Nanobody variants against a Clostridium MqsR family toxin

The target was a type II toxin-antitoxin system MqsR family toxin from Clostridium.

Target sequence: MIDEILKTLLKKVKELTLKKGVILANRDKNVEFLREYGLTDECVKEAILQLTPRNYRKGPEEDRDGYPGYVYVFKSNYLTEDVIYIKIRYNPPDELVFISFHKDNK

Starting nanobody, numbered sequentially rather than by an antibody scheme: EVQLVESGGGVVQPGGSLRLSCAASGFTVSKYFMYWYRQAAGIERELIAAIIPRGITYYVDSVKGRFTISRDNSENTMYLQMNSLRAEDTGLYYCAREVPLSRRGIFLVDFIWGQGTLVTVSS

Predicted complex (target, then binder):
């Protein structure tokens, strides 16, 4: 049940990533993480395409800043030995922002 | 010059199979996100499958389990194996290569398209 909801969400996330690309919030943690680890847009997209329900940690939650849509948290170690913290805001049908994409615990 | 040439389209009965080819020149297929789109009459092109440099594949629900995207690096060619074809699979099939348009954490994409190959599934 929760797996099917997450599978549906992740299908849409991956579809939007493939069709439109990735909108990553302009936050210091995100920018510094990509720069520090030398991660390209290809790397970010690849990690997103590898997400499964097993990477799920939290959500849906309302955005604390009042933006429409729901927030979800995932964690992944696909790109690096370190765990990557991934937070998205999805507002159906086509609004998707990656609020966080950075090392977990930093 | 970057070129994509599709081939392998044709007329087939429902339940039949076809294998489409996308021959690439001017770039190495395995280094780019590569895609199959299709377009039915009067409808916008729709994404149906993708393959990325590391070989990970993506399929939309309507073709998952029936279609298989692959590539042959020695021939610099991408393929779409289409099985269990249905009337609704009729359309013009395009291969495409990603052209990344990146700026400051926005990783937008554009595409280089082939000319398309026609698939008709009719009883």
């Amino acid at each position: 049940m929760i797996d099917e909801i997450l599978k549906t969400l992740l299908k849409k996330v991956k579809e939007l990533t493939l069709k439109k690309g990735v909108i990553l919030a302009n936050r210091d943690k995100n920018v510094e993480f990509l720069r520090e680890y030398g991660l390209t847009d290809e790397c970010v997209k690849e990690a997103i395409l590898q997400l499964t329900p097993r990477n799920y940690r939290k959500g849906p939650e309302e955005d604390r800043d009042g933006y429409p849509g729901y927030v979800y948290v995932f964690k992944s170690n696909y790109l690096t030995e370190d765990v990557i913290y991934i937070k998205i805001r999805y507002n159906p049908p086509d609004e998707l922002v990656f609020i966080s994409f950075h090392k977990d615990n930093k | 010059e970057v070129q994509l040439v599709e081939s392998g389209g044709g007329v087939v009965q429902p339940g039949g199979s076809l294998r489409l080819s996308c021959a690439a020149s001017g770039f190495t297929v395995s280094k780019y996100f590569m895609y199959w789109y299709r377009q039915a009459a009067g409808i916008e092109r729709e994404l149906i499958a993708a393959i990325i440099p590391r070989g990970i594949t993506y399929y939309v629900d309507s073709v998952k389990g029936r279609f298989t995207i692959s590539r042959d690096n020695s021939e610099n060619t991408m393929y779409l194996q289409m099985n269990s074809l249905r009337a609704e699979d009729t359309g013009l099939y395009y291969c495409a290569r990603e052209v990344p348009l990146s700026r400051r954490g926005i990783f937008l994409v554009d595409f280089i398209w082939g000319q398309g190959t026609l698939v008709t599934v009719s009883s």

All structures and binding effects described here came from a prediction model, not from laboratory measurements.

1. What Tyr58Lys produced was weaker predicted binding, so the starting design remained the parent. In CDR2, the tyrosine had rested against the target's Lys14, Glu15 and Leu18, whereas the mutant could not be placed with confidence. Lysine probably suffered from lacking the broad ring and from bringing positive charge near target Lys14.

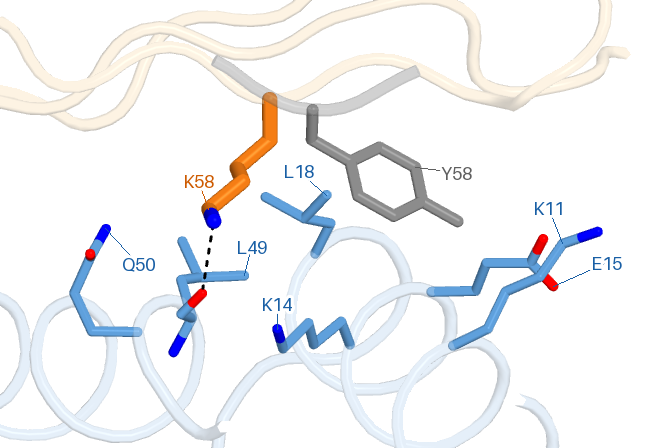
Tyr58Lys, with the old side chain in gray, the new one in orange and target residues, including Lys14, Glu15 and Leu18, in blue. In every panel, a dashed line is a polar contact in that particular model; the discussion ignores those that don't recur across predictions.

2. Put simply, Tyr35Gln was predicted to make the binder stick more tightly, and this mutant became the parent. The CDR1 tyrosine had leaned on target Leu18, while glutamine hydrogen-bonded to that residue's backbone. The binder's Phe111 also gained contact with target Lys19. A slimmer, flexible amide may have suited the exposed backbone better than a ring did.

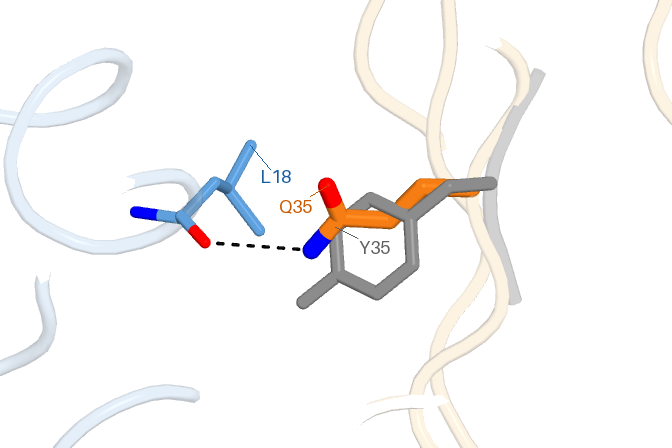
Tyr35Gln beside target Leu18.

3. Given Arg54Phe, the model expected greatly diminished binding, and the edit was dropped. This CDR2 arginine had lain against target Glu46, forming a salt bridge with it and a hydrogen bond with target Tyr78. No reliable binding arrangement emerged for phenylalanine, plausibly because its ring could supply neither polar interaction.

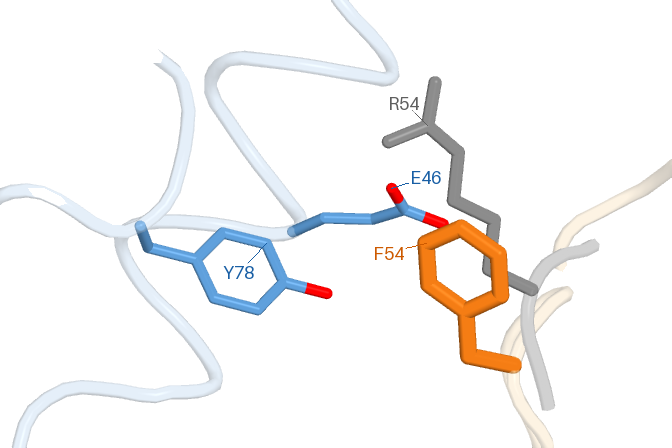
Arg54Phe with target Glu46 and Tyr78.

4. In this model, Ala50Phe appeared to leave the nanobody far worse at binding, so alanine stayed. Its methyl group in CDR2 had touched target Leu18, and the mutant had no dependable docked structure. With other binder residues already gathered around that leucine, there was probably no room for a ring.

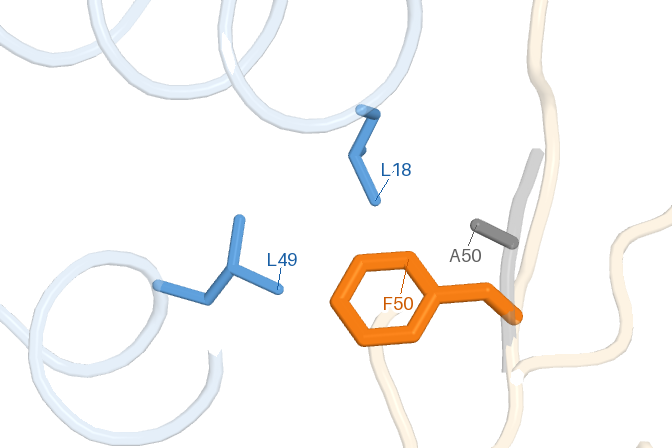
Ala50Phe near target Leu18 and Leu49.

5. Per the prediction, Arg54Asn appeared roughly neutral, and the parent kept arginine. Asparagine gave up the salt bridge and packing against target Glu46 but hydrogen-bonded to both Glu46 and Tyr78. Set beside the phenylalanine result, this suggested that the site needed a polar partner, though not necessarily a charged one.

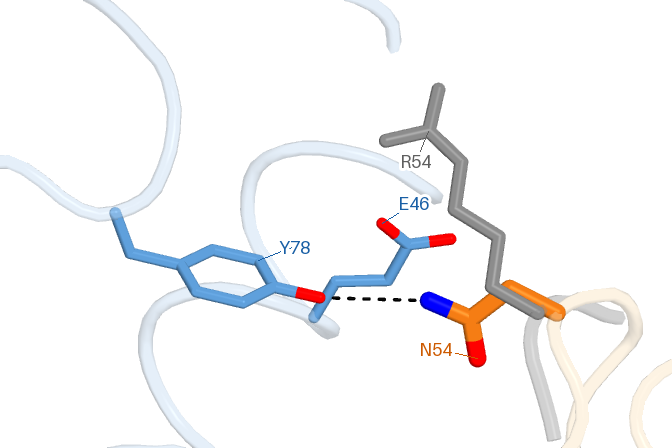
Arg54Asn with target Glu46 and Tyr78.

6. What Tyr58Arg yielded was much weaker computed binding, and it was set aside. The parent's ring had covered target Lys14 and Leu18, while the mutant's placement was uncertain. Both positively charged replacements had now fared poorly, consistent with a preference for an uncharged ring against this lysine-bearing helix.

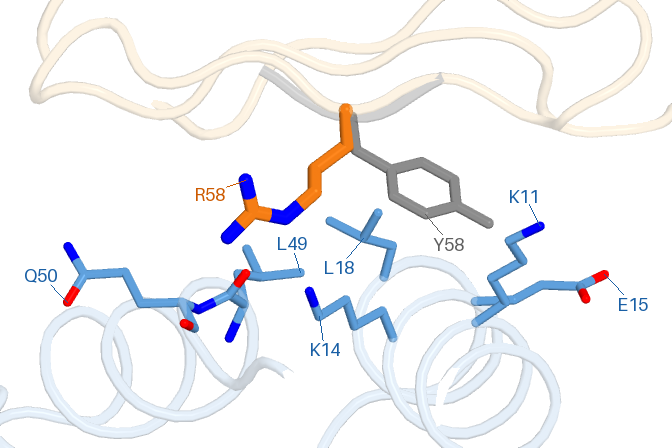
Tyr58Arg laid onto the parent's pose, near target Lys14, Glu15 and Leu18.

7. In short, Val109Pro made the modelled binder hold on far less tightly, and it was not kept. The CDR3 valine had nestled against target Lys20 and Gly21, but proline gave no trustworthy complex. Proline restricts the backbone and lacks an amide hydrogen, either of which could have upset the loop's fit.

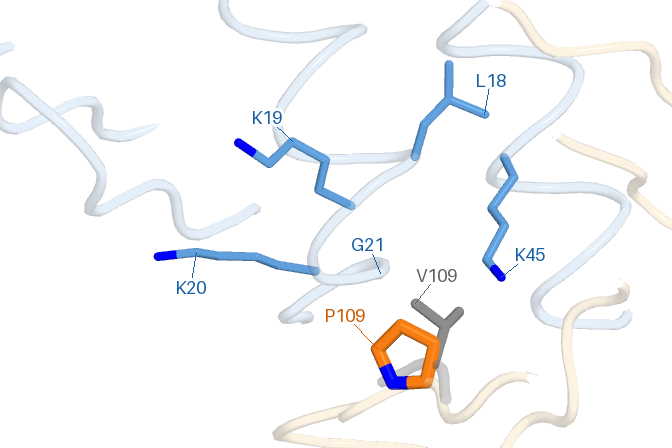
Val109Pro with nearby target residues, including Lys19, Lys20 and Gly21.

8. With Arg54Lys, the model expected essentially unaltered binding, so the parent stood. Lysine preserved the packing and salt bridge with target Glu46 but lost the hydrogen bond to target Tyr78. The feature shared by arginine, asparagine and lysine, and thus the likely requirement, was a polar interaction with that glutamate.

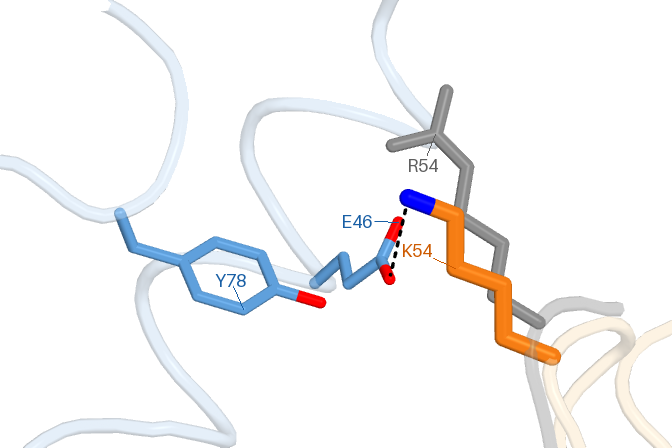
Arg54Lys with target Glu46 and Tyr78.

9. In the model, Gly105Leu appeared to leave the nanobody better at binding, and it joined Tyr35Gln in the parent. The CDR3 glycine had offered only a backbone hydrogen bond to the backbone of target Leu24. Leucine kept that bond and laid its side chain against the target's Leu24, Asn26 and Val31, while binder Phe107 also picked up contact with Leu24. Covering this largely nonpolar patch probably explained the gain.

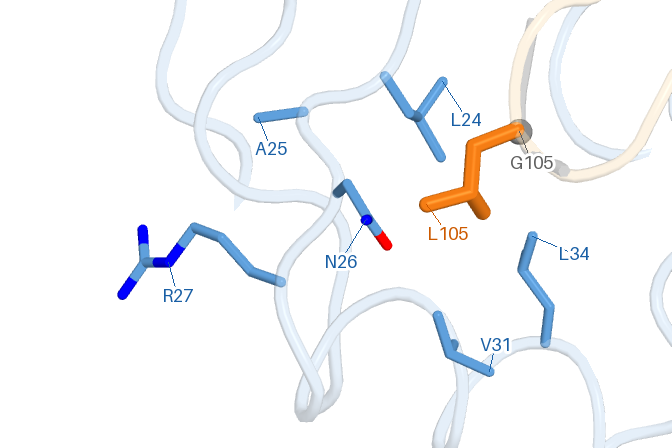
Gly105Leu with target residues including Leu24, Asn26 and Val31.

10. According to the calculation, Phe107Ile appeared to compromise binding severely, so phenylalanine was retained. Its ring in CDR3 had sat among the target's Val22, Leu24, Leu34, Asp41 and Val44. Isoleucine maintained the backbone hydrogen bond to Val22 and added contact with target Lys45, but no longer reached either leucine. Being hydrophobic was apparently insufficient without the ring's reach and shape.

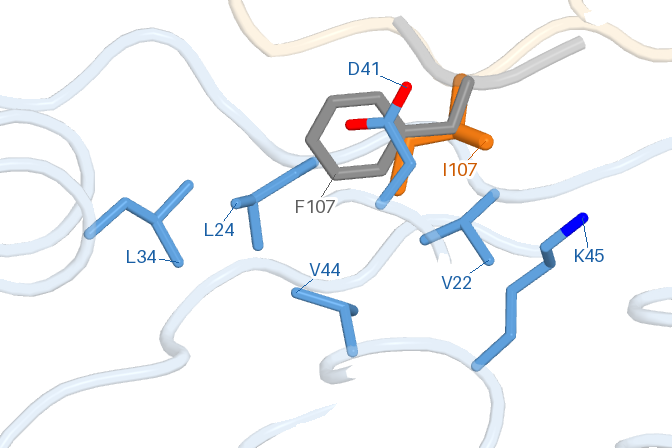
Phe107Ile among target Val22, Leu24, Leu34, Asp41, Val44 and Lys45.

11. What Val109Glu brought was far weaker predicted binding, and it was discarded. In this parent, valine contacted target Lys20 and Gly21 and also shared a backbone hydrogen bond with Lys20. The mutant could not be docked convincingly despite the nearby target lysines. Partly burying a carboxylate in place of a compact nonpolar group may have cost more than any attraction repaid.

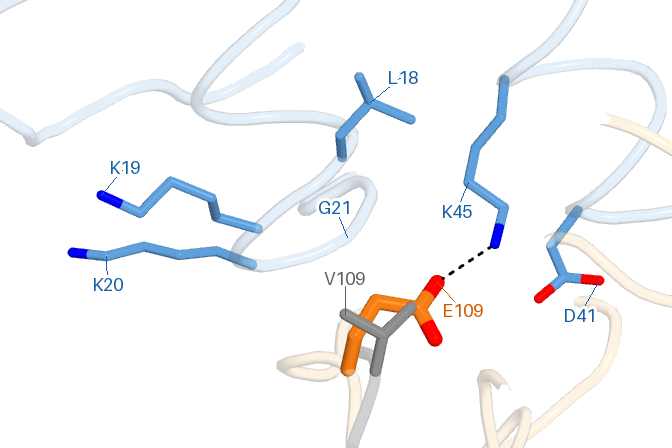
Val109Glu with target residues including Lys19, Lys20, Gly21 and Lys45.

12. Simply put, Phe111Val was predicted to loosen the binder's grip greatly, and the parent was unchanged. This CDR3 ring had rested on target Lys19, and with valine the model settled on no credible arrangement. The shorter side chain may have failed to reach the lysine or to support the loop.

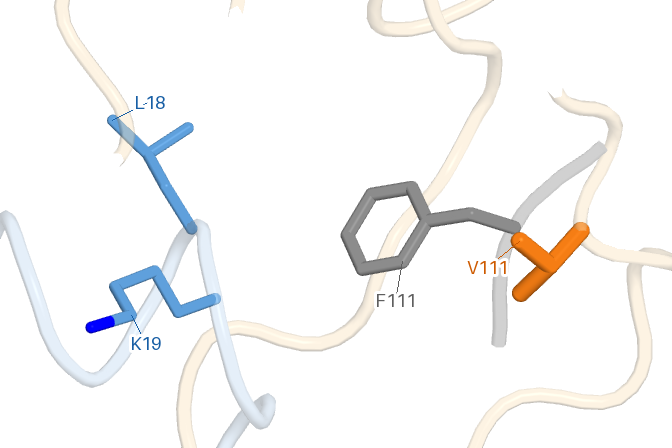
Phe111Val laid onto the parent's pose, beside target Leu18 and Lys19.

13. Given Pro100His, the model expected diminished binding, so proline stayed. The CDR3 proline had only grazed target Asp41, whereas histidine hydrogen-bonded to it and touched target Glu42. Elsewhere, binder Ile52 lost contact with target Leu49. These contacts did not clearly explain the decline, although proline's rigidity may have helped shape the loop.

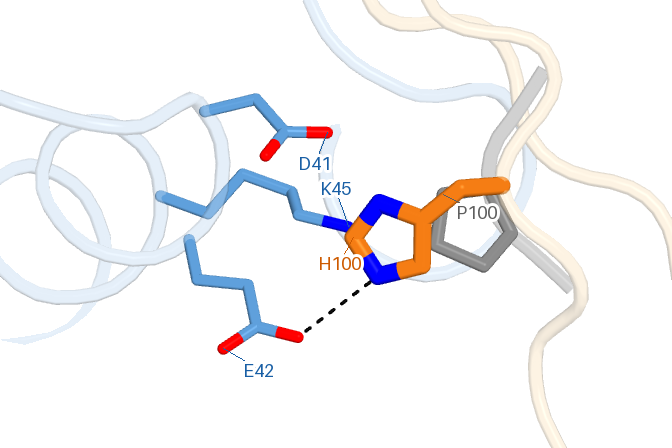
Pro100His near target Asp41, Glu42 and Lys45.

14. As modelled, Ile52Thr appeared to make the nanobody a better binder, and it was carried into the parent. The CDR2 isoleucine had pressed against target Glu46 and Leu49. Threonine let go of the leucine but stayed against the glutamate and hydrogen-bonded to it. The binder's Phe33 and Pro53 gained contacts with target Leu18 and Glu42, respectively, and its Arg54 added a backbone hydrogen bond to Glu46. A small hydroxyl-bearing residue probably suited this acidic spot and let its neighbors settle closer.

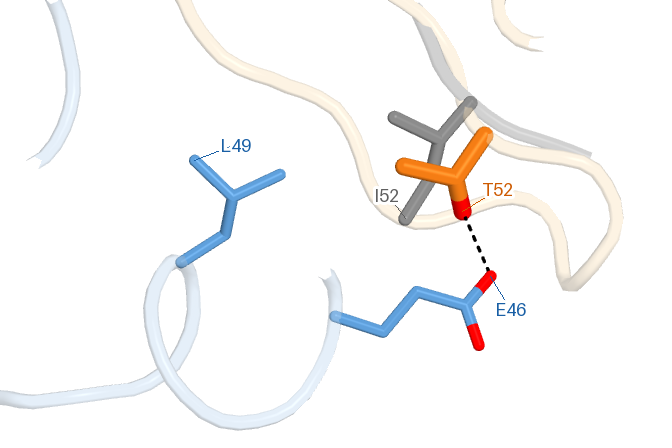
Ile52Thr with target Glu46 and Leu49.

15. Per the model, Phe111Trp appeared to impair binding badly, and it was rejected. Where phenylalanine had sat against target Lys19, tryptophan merely brushed Leu18 and Lys19. Binder Leu108 lost contact with target Ile23, and binder Val109 lost both its backbone bond to target Lys20 and its contact with Gly21. The larger ring seemed to dislodge the adjoining stretch of CDR3, which, together with the valine result, pointed to a narrow size tolerance.

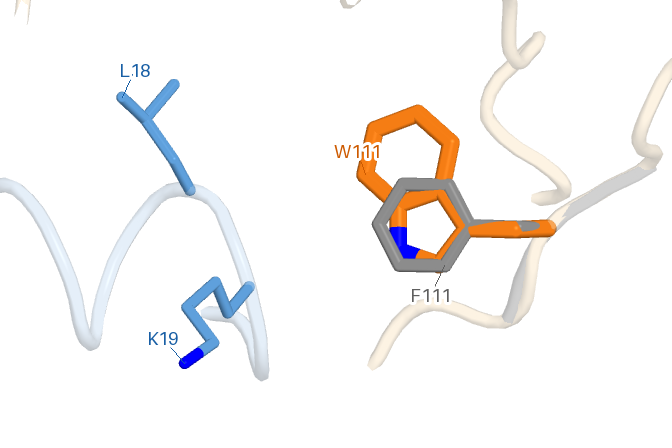
Phe111Trp beside target Leu18 and Lys19.

16. What Ser102His gave was weaker expected binding, so serine remained. Both residues hydrogen-bonded from CDR3 to target Asp41, and histidine also leaned against it. However, binder Glu98 ended up near the like-charged Asp41, while binder Phe33 and Phe107 lost contact with target Leu18 and Val44, respectively. The extra bulk probably disturbed more than it added.

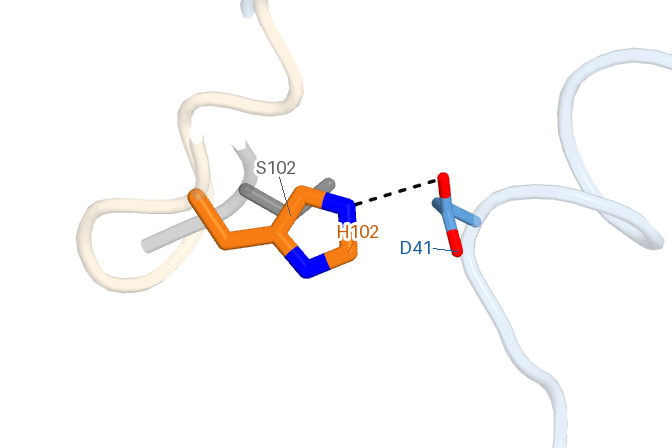
Ser102His beside target Asp41.

The best design overall was Tyr35Gln+Ile52Thr+Gly105Leu. It was predicted to bind far better than the starting nanobody, although confidence in its modelled interface was only moderate.

Final sequence: EVQLVESGGGVVQPGGSLRLSCAASGFTVSKYFMQWYRQAAGIERELIAAITPRGITYYVDSVKGRFTISRDNSENTMYLQMNSLRAEDTGLYYCAREVPLSRRLIFLVDFIWGQGTLVTVSS

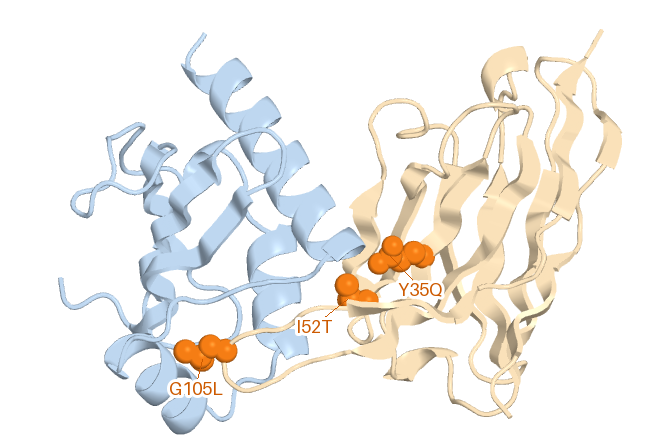
The whole final complex, with the target in pale blue, the binder in pale orange and the side chains of Gln35, Thr52 and Leu105 as orange spheres.

Taken together, the predictions favored a CDR3 that paired its backbone with the target's Lys20, Val22 and Leu24 and carried well-fitted nonpolar side chains: leucine at binder position 105, phenylalanine at 107 and 111, and valine at 109. Around target Leu18, they favored a small residue at binder position 50, tyrosine at 58 and a glutamine at 35 able to reach the target's backbone. Target Glu46 was best served by polar partners, namely threonine at binder position 52 and arginine, lysine or asparagine at 54. Salt bridges from binder Asp61 and Glu98 to target Lys11 and Lys45 were also present, but those positions were never varied.

The binder changes to avoid, by these predictions, were positive charge at 58, phenylalanine at 50 or 54, proline or glutamate at 109, a shorter side chain at 107, and a smaller or larger one at 111. Histidine at 100 or 102 was also disfavored despite its added local contacts, so the model appeared to reward a new contact only when the surrounding interface could accommodate it.